The binder covers a stretch of exposed beta sheet on the target, a HigB family toxin of a type II toxin-antitoxin system from Cyanophyceae. The middle of this surface is hydrophobic, and loops and charged side chains form its rim.

Target sequence: MELIGQYQLRKDAAKYGDTHRTIEAWMRVVEEAEWSNITQVRKTYPSADYVKGRTVFNIKGNSYRLITVIDYSLQIIVYETFLTHAEYDKYQF

The starting design, an 86-residue minibinder: QKERRKKKLQRVLVVFLRNFNEAEEDSILSKEEVKLYDKAVKKMIKMLKKAKSGDDDGDEAERIVVEVVVAADEFMEEMARKRRRQ

A model of the two together, with the target as the first chain:
């Protein structure tokens, strides 16, 4: 899929010292993926979730939430925001 | 400046795609609205690619960003009206 927002994702995730390798791996998987629906996303990332138009990934187990928006027809995924678990609990969808 | 423009385009794209996904889930999109959405998203992606390659004209790129923001705002306002009437 075409990933949009890589620079901003790297910048936001870099605030946390333990995310770099996991985020780079996630970006590579996404760029090579041809997901058609959330079921296919979950074959790669079983804890991925759909919430009010967003697809949410767990990063570093439950430590972080990576919020994205996917259009399967256009094969694009757009970075929205990167949150800690605590920030996600307060996030307004 | 170039980076600020890319960040603005990305944010508009996020809001637009998100609202489209919700509207599709609620079954409130007309065929005409789907066509306008598709055209606007493709235009935004094309502009993001031009900004990445560094061959965009700053003034033209800024005019197009404004156009895209206006179109996205009109789309979101229409979707909000439909949800209130549903």
């Amino acid at each position: 899929m075409e990933l949009i927002g890589q620079y901003q994702l790297r910048k936001d995730a870099a605030k946390y010292g333990d995310t770099h390798r996991t985020i780079e791996a996630w970006m590579r998987v996404v760029e090579e993926a041809e997901w058609s629906n959330i079921t296919q996303v979950r074959k790669t990332y079983p804890s991925a979730d759909y919430v009010k138009g967003r697809t949410v990934f767990n990063i570093k187990g439950n430590s972080y939430r990576l919020i994205t928006v996917i259009d399967y027809s256009l094969q694009i995924i757009v970075y929205e925001t990167f949150l800690t678990h605590a920030e996600y609990d307060k996030y307004q969808f | 400046q170039k980076e600020r423009r890319k960040k603005k385009l990305q944010r508009v794209l996020v809001v637009f795609l998100r609202n489209f996904n919700e509207a599709e889930e609620d079954s409130i999109l007309s065929k005409e609205e789907v066509k306008l959405y598709d055209k606007a998203v493709k235009k935004m992606i094309k502009m993001l690619k031009k900004a990445k390659s560094g061959d965009d004209d700053g003034d033209e790129a800024e005019r197009i960003v404004v156009e895209v923001v206006v179109a996205a705002d009109e789309f979101m306002e229409e979707m909000a009206r439909k949800r209130r009437r549903q």

The binder's first helix crosses target I4, V69, I76 and V78 and reaches the loop at target K52 and G53. Its second helix lies along target E2, D71 and L74. All structures and effects here are computed, not measured, and rest on how a prediction model rates the interface. Each candidate is made by editing the template, the best binder so far. Residues belong to the binder unless marked as the target's.

Q: L17 rests on target V69, I76 and V78, Y37 hydrogen-bonds to target D71, V41 meets target L74, and K7 grazes target Q8. What does K7V/L17R/Y37R/V41I do?

A: The candidate is predicted to bind far worse and has no reliable placement on the target. Burying arginine's charge among hydrophobic side chains at position 17 is a likely cost, though the other edits may contribute.

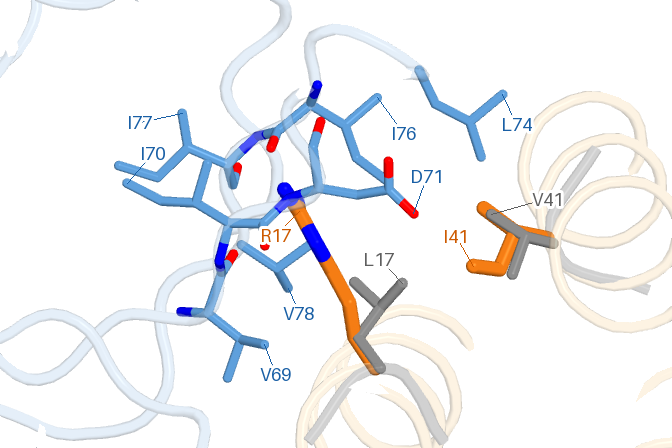
L17R and V41I overlaid on the template's pose near target V69, L74, I76 and V78, with old side chains gray, new ones orange and target residues blue. Here and below, any dashes link polar atoms that lie close in one sampled model; the text follows the consensus of the predictions, so the two can differ.

Q: Q10 hydrogen-bonds to the backbone of target Y79, and N21 to that of target G53 and I70. E3 and K42 brush target Y7 and L74, respectively. How does E3M/Q10V/N21T/K42Q fare?

A: The modelled interface deteriorates sharply, leaving the new contacts uncertain. An asparagine amide can both donate and accept hydrogen bonds, and the shorter threonine may be unable to bridge the same backbone groups.

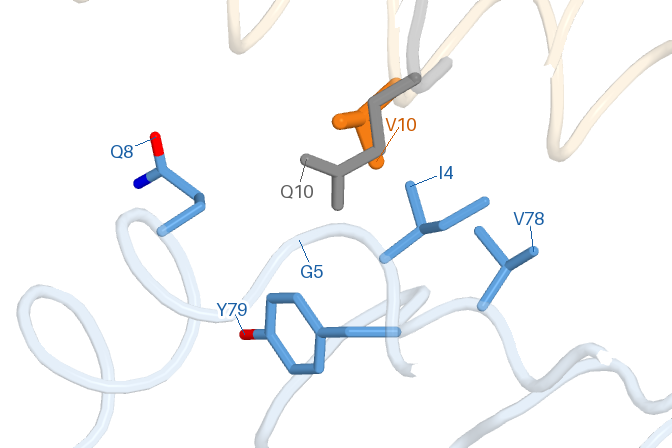
Q10V beside target I4, V78 and Y79.

Q: L13 lies against target I4 and V78, and E25 against target Y50. What follows from L13W/E25D?

A: The pair is expected to reduce affinity greatly. No dependable pose emerges, so the contacts cannot tell us whether the larger ring, the shorter acid or their combination is responsible.

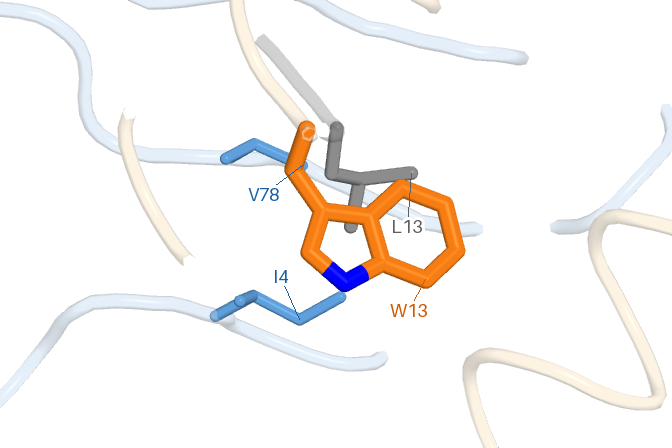
L13W with target I4 and V78.

Q: R18 forms a salt bridge with target E80 and leans on target V69 and the like-charged target R54. What if it changes along with L13, the neighbour of target I4 and V78, in L13Y/R18V?

A: Binding is predicted to weaken severely, and the binder's position becomes unclear. Valine cannot keep the salt bridge, and tyrosine brings a hydroxyl toward a nonpolar patch. Either might matter.

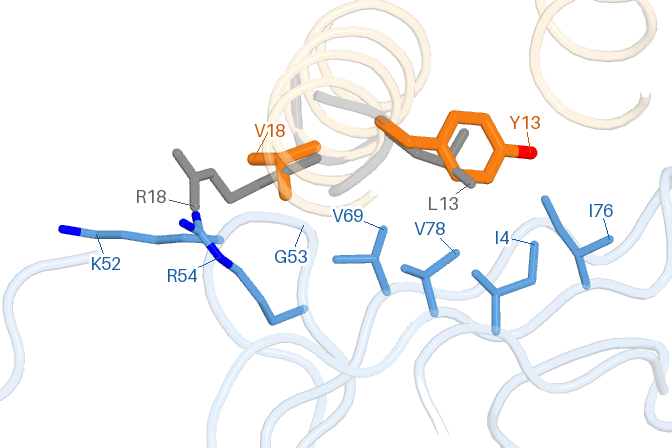
R18V and L13Y among target I4, R54, V69 and V78.

Q: I45 sits on target I4 and I76, and E25 on target Y50, while K42 and L48 just reach target L74 and I4. What comes of E25S/K42Y/I45F/L48P?

A: Much worse binding is predicted, with no settled arrangement of the chains. Proline lacks the backbone NH that a helix needs, so L48P could distort the second helix, though it is not tested alone.

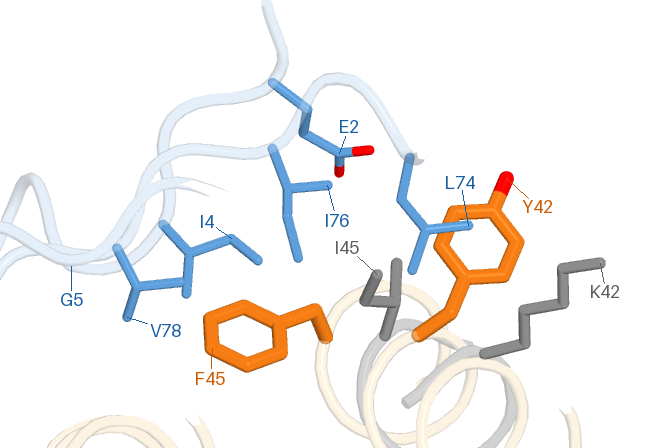
I45F and K42Y superimposed on the template's pose near target I4, L74 and I76.

Q: K49 pairs with the charge of target E2, Y37 bonds to target D71, L13 covers target I4 and V78, and E25 touches target Y50. How does L13V/E25L/Y37F/K49E compare with the template?

A: These edits are predicted to impair binding heavily. Without a trustworthy pose, chemistry suggests two causes: phenylalanine lacks the hydroxyl that bonds to target D71, and glutamate at 49 would face another acid.

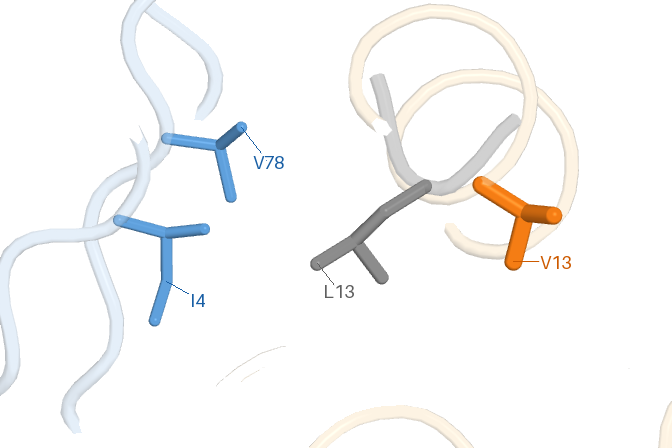
L13V next to target I4 and V78.

Q: E3 skims target Y7, D38 and K42 skim target L74, and E25 rests on target Y50. What is the effect of E3K/E25L/D38S/K42R?

A: Affinity is expected to fall steeply, and the complex is poorly defined. The mostly light original contacts do not explain this. Removing three acids makes the binder more positive, which may play a part.

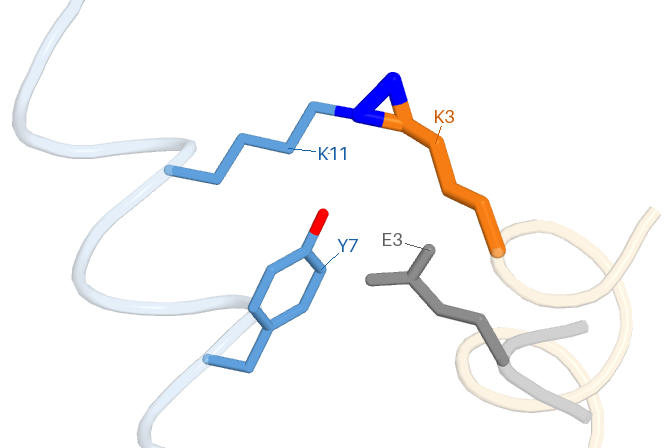
E3K near target Y7 and K11.

Q: E3 has only a glancing contact with target Y7, whereas L17 nestles against target V69, I76 and V78. What happens with E3G/L17R?

A: The modelled interface deteriorates badly, with no clear docking position. Both candidates with arginine at 17 now suggest that this patch resists a charge, although glycine could also loosen the start of the helix.

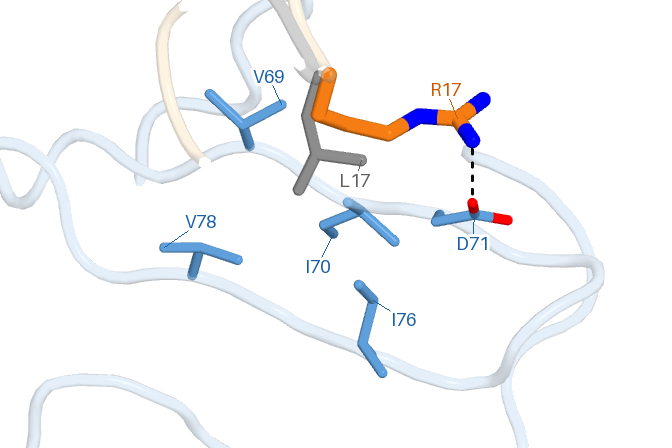
L17R facing target V69, I76 and V78.

Q: L13 and V14 share target V78 and also touch target I4 and E80, respectively. E25 meets target Y50, and Y37 bonds to target D71. Where does L13F/V14S/E25R/Y37W lead?

A: It is predicted to bind far worse, and its contacts cannot be assigned. Serine offers less nonpolar surface than valine, and tryptophan cannot present a donor where tyrosine does, so several losses may add up.

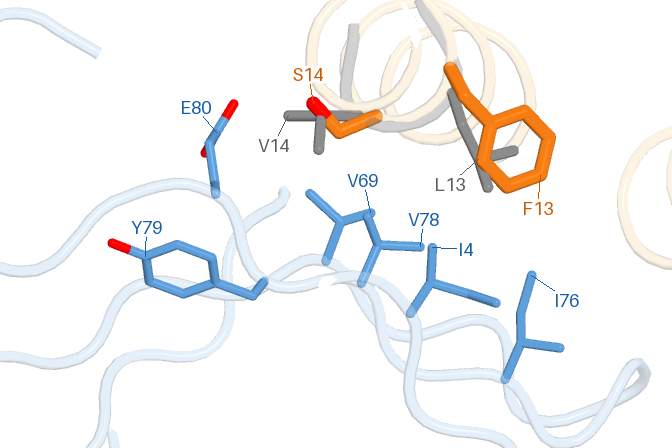
V14S and L13F by target I4, V69, V78 and E80.

Q: Q10 bonds to the backbone of target Y79, L17 covers target V69, I76 and V78, and Y37 and K49 engage target D71 and E2. What does Q10N/L17F/Y37N/K49R bring?

A: The combination is predicted to weaken binding greatly and yields no convincing pose. The shorter asparagines may fall short of their partners, and a rigid phenyl ring may fit poorly at 17.

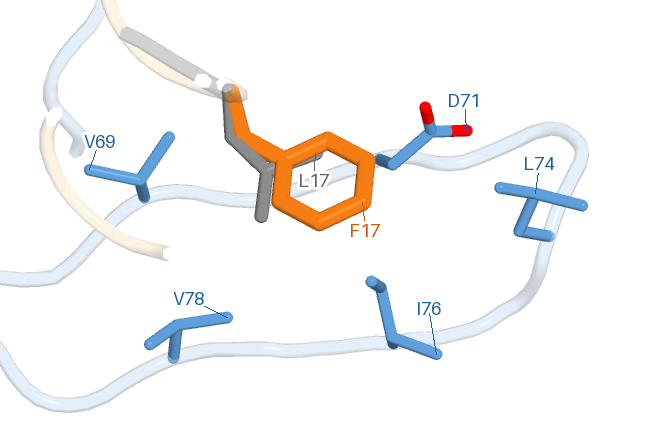
L17F amid target V69, I76 and V78.

Q: L17 touches target V69, I76 and V78, R18 target R54, V69 and E80, E25 target Y50, and I45 target I4 and I76. How does L17E/R18K/E25D/I45M turn out?

A: A large reduction in affinity is expected, and the binder's placement is uncertain. Three edits roughly preserve side-chain character, which makes the carboxylate on the hydrophobic patch at 17 the leading suspect.

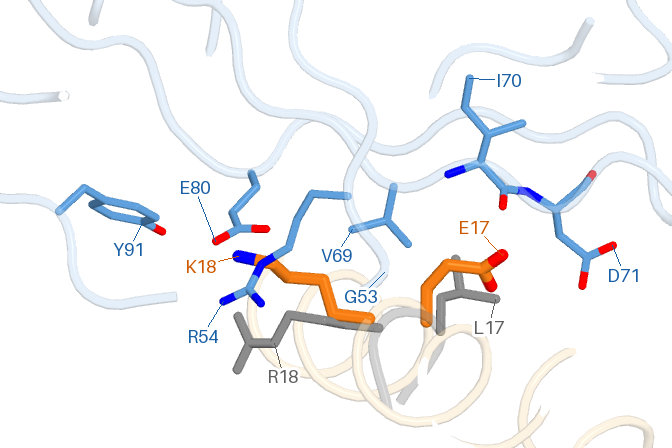
L17E and R18K laid over the template's pose near target R54, V69 and E80.

Q: L13 contacts target I4 and V78, and V41 in the second helix contacts target L74. What about L13W/V41N?

A: Predicted binding is about the same, and the template stays. W13 lies on target I4 and I76, while N41 and now Y37 touch target L74. The salt bridge to target E2 passes from K49 to the binder's K52. Tryptophan can evidently fit at 13, so its effect seems to depend on the accompanying edit.

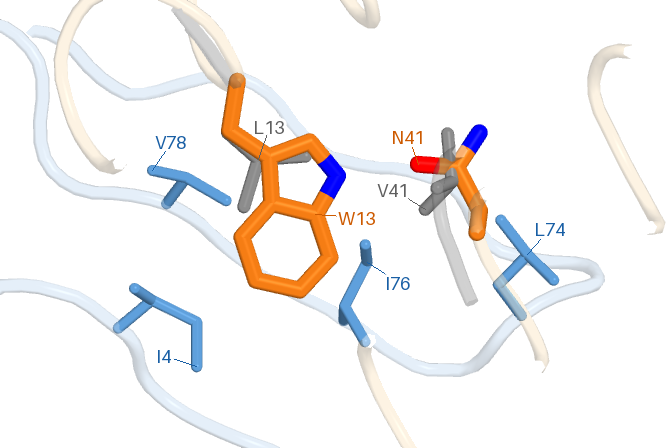
L13W and V41N with target I4, L74, I76 and V78.

Q: Q10 and K49 make polar links to target Y79 and E2, while E3 and K42 lightly touch target Y7 and L74. What results from E3Q/Q10L/K42I/K49F?

A: The candidate is predicted to bind much worse, without a well-defined complex. Three polar side chains become greasy ones, perhaps giving up interactions at the rim with no useful packing in return.

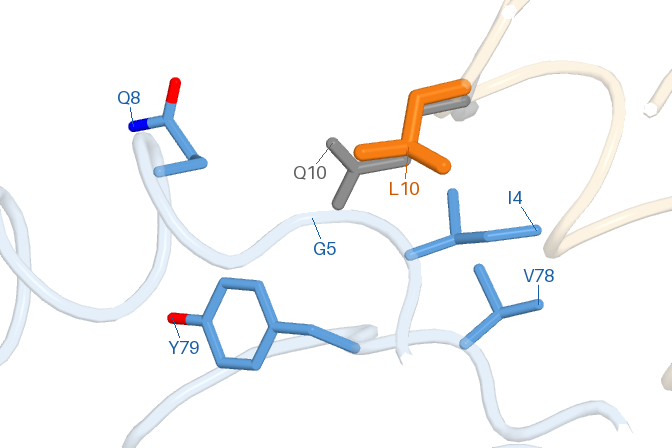
Q10L overlaid on the template's pose beside target I4, Q8 and Y79.

Q: E3 grazes target Y7, and K49 forms its salt bridge with target E2. How does the interface respond to E3L/K49Y?

A: In the model it deteriorates greatly, and no new contacts can be trusted. Tyrosine may be a poor partner for target E2 here, but an effect of leucine at 3 cannot be excluded.

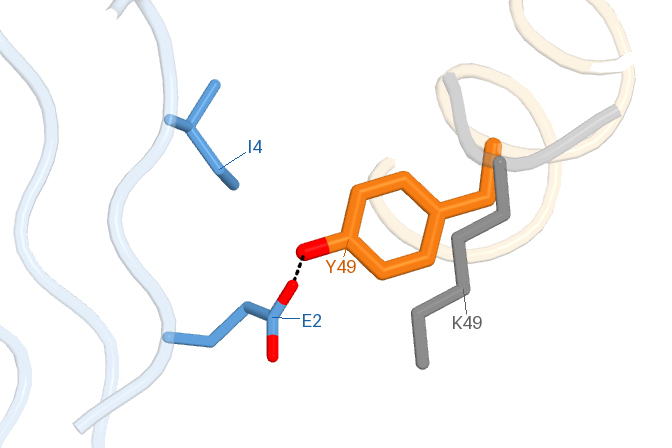
K49Y alongside target E2 and I4.

Q: L17 lies mid-helix over target V69, I76 and V78, and Y37 hydrogen-bonds to target D71. What does L17P/Y37H do?

A: It is predicted to impair binding severely, leaving the pose unresolved. Proline probably disturbs the helix where it crosses the sheet, and histidine may not reach as far as the tyrosine hydroxyl.

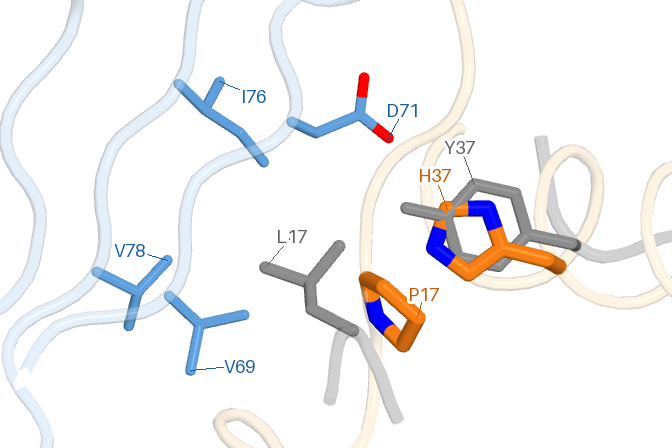
L17P and Y37H superimposed on the template's pose near target V69, D71, I76 and V78.

Q: With L17 on target V69, I76 and V78, and E25 against target Y50, what is the effect of L17I/E25D?

A: The candidate is predicted to bind far better and becomes the template. I17 rests on target V69, and D25 adds a hydrogen bond to its contact with target Y50. Elsewhere, V14 gains target V69 and K42 settles against target L74.

Isoleucine keeps the site hydrophobic with a different shape, which may seat the helix more snugly, while the shorter acid may meet the tyrosine at a better distance. Neither edit can take sole credit, and E25D also appears in two candidates predicted to bind far worse.

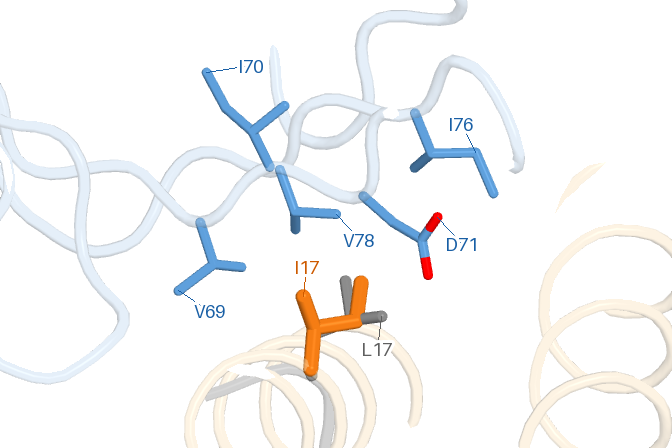
L17I against target V69, I76 and V78.

Q: In this template I17 touches target V69, R18 target G53 and R54, and E22 target K52, while N21 bonds to the backbone of target G53 and I70. How does I17D/R18K/N21Q/E22P fare?

A: Affinity is expected to drop drastically, with no credible pose. Plausible causes include a charge on the hydrophobic patch, an amide too long for the backbone bonds, and a proline inside the helix.

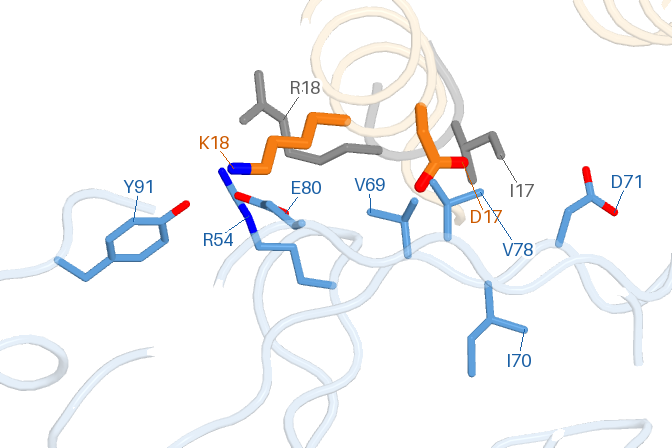
I17D and R18K laid over the template's pose near target R54, V69, V78 and E80.

Q: Q10 bonds to the backbone of target Y79, and R18 lies on target G53 and the positively charged target R54. K49 now only brushes target E2, and E24 has no lasting contact. What comes of Q10E/R18A/E24D/K49H?

A: The modelled interface improves, and all four edits enter the template. E10 trades the backbone bond for contact with target I4, A18 touches target R54, and H49 hydrogen-bonds to target E2. D24 still has no steady partner. In addition, R11 bonds to the backbone of target E80, and E22 forms a salt bridge with target R54.

Removing the arginine plausibly relieves repulsion and frees target R54 to pair with E22, though R18A is not tested alone.

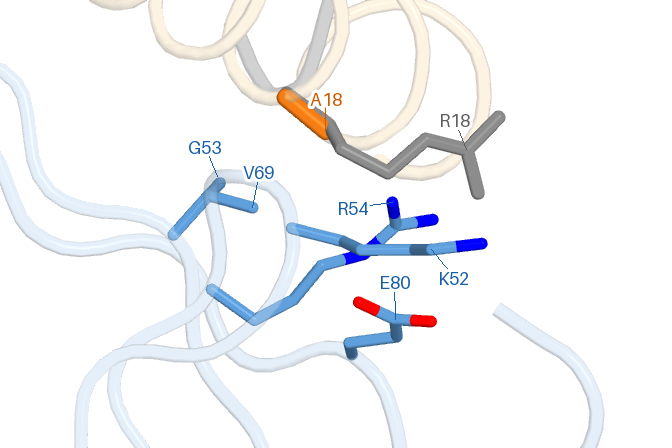
R18A near target G53, R54, V69 and E80.

Q: E22 leans on target K52 and pairs with target R54. L48 rests on target I4, I45 skims target E2, I4 and I76, and S53 has no regular partner. What happens with E22I/I45V/L48V/S53A?

A: Binding is predicted to weaken, so the template is kept. I22 still touches target K52 but cannot form the salt bridge. V45 meets target I4, V48 scarcely reaches it, and A53 makes no steady contact. L13 loses target I4, R11 loses its backbone bond, and D38 comes near the like-charged target D71. Both poorer charge pairing and shifted packing probably contribute.

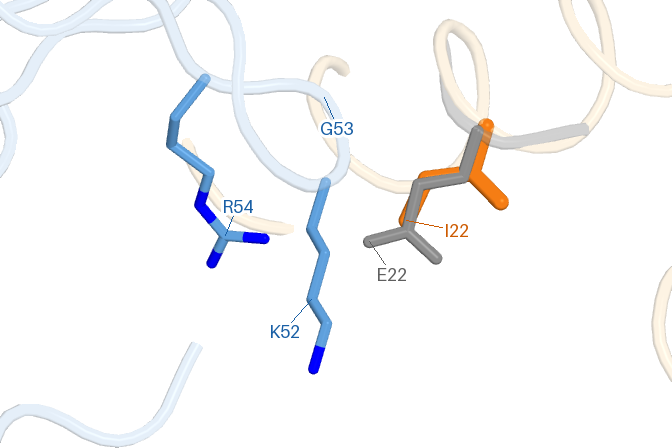
E22I beside target K52, G53 and R54.

The best design overall carries Q10E/L17I/R18A/E24D/E25D/K49H. It has a confidently modelled interface and is predicted to bind far better than the starting design.

Its sequence: QKERRKKKLERVLVVFIANFNEADDDSILSKEEVKLYDKAVKKMIKMLHKAKSGDDDGDEAERIVVEVVVAADEFMEEMARKRRRQ

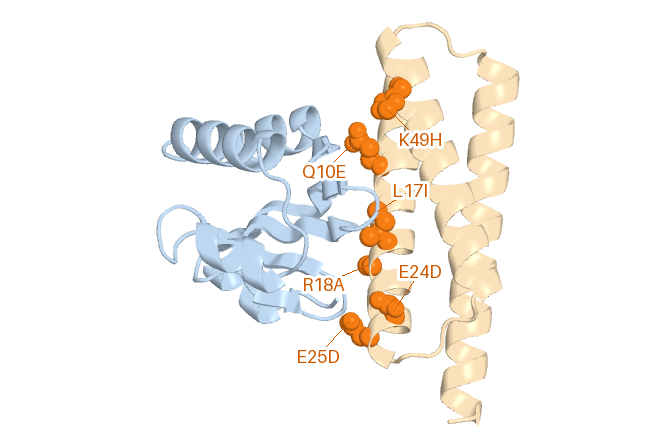
The whole final complex, with the target pale blue, the binder pale orange and the side chains that differ from the start as orange spheres.

The predictions favor a binder that lays nonpolar side chains across target I4, V69, I76 and V78, here L13, V14, I17 and L48, while V41 and K42 cover target L74. Position 17 appears to want a medium-sized aliphatic residue: every candidate with a charge, an aromatic ring or proline there is predicted to bind far worse, although each also carries other edits. Positions 13 and 41 have some latitude, accepting tryptophan and asparagine together.

Around this centre, the predictions favor polar groups of suitable reach. These are asparagine at 21 for the backbone of target G53 and I70, tyrosine at 37 for target D71, aspartate at 25 for target Y50, histidine at 49 for target E2, and arginine at 11 for the backbone of target E80. Near target R54, the preferred arrangement is a small neutral residue at 18 with an acid at 22.

Since every edit comes in a group, these preferences are inferences. They argue against charges on the hydrophobic centre, prolines within either interface helix, and greasy replacements for the polar residues that engage the rim.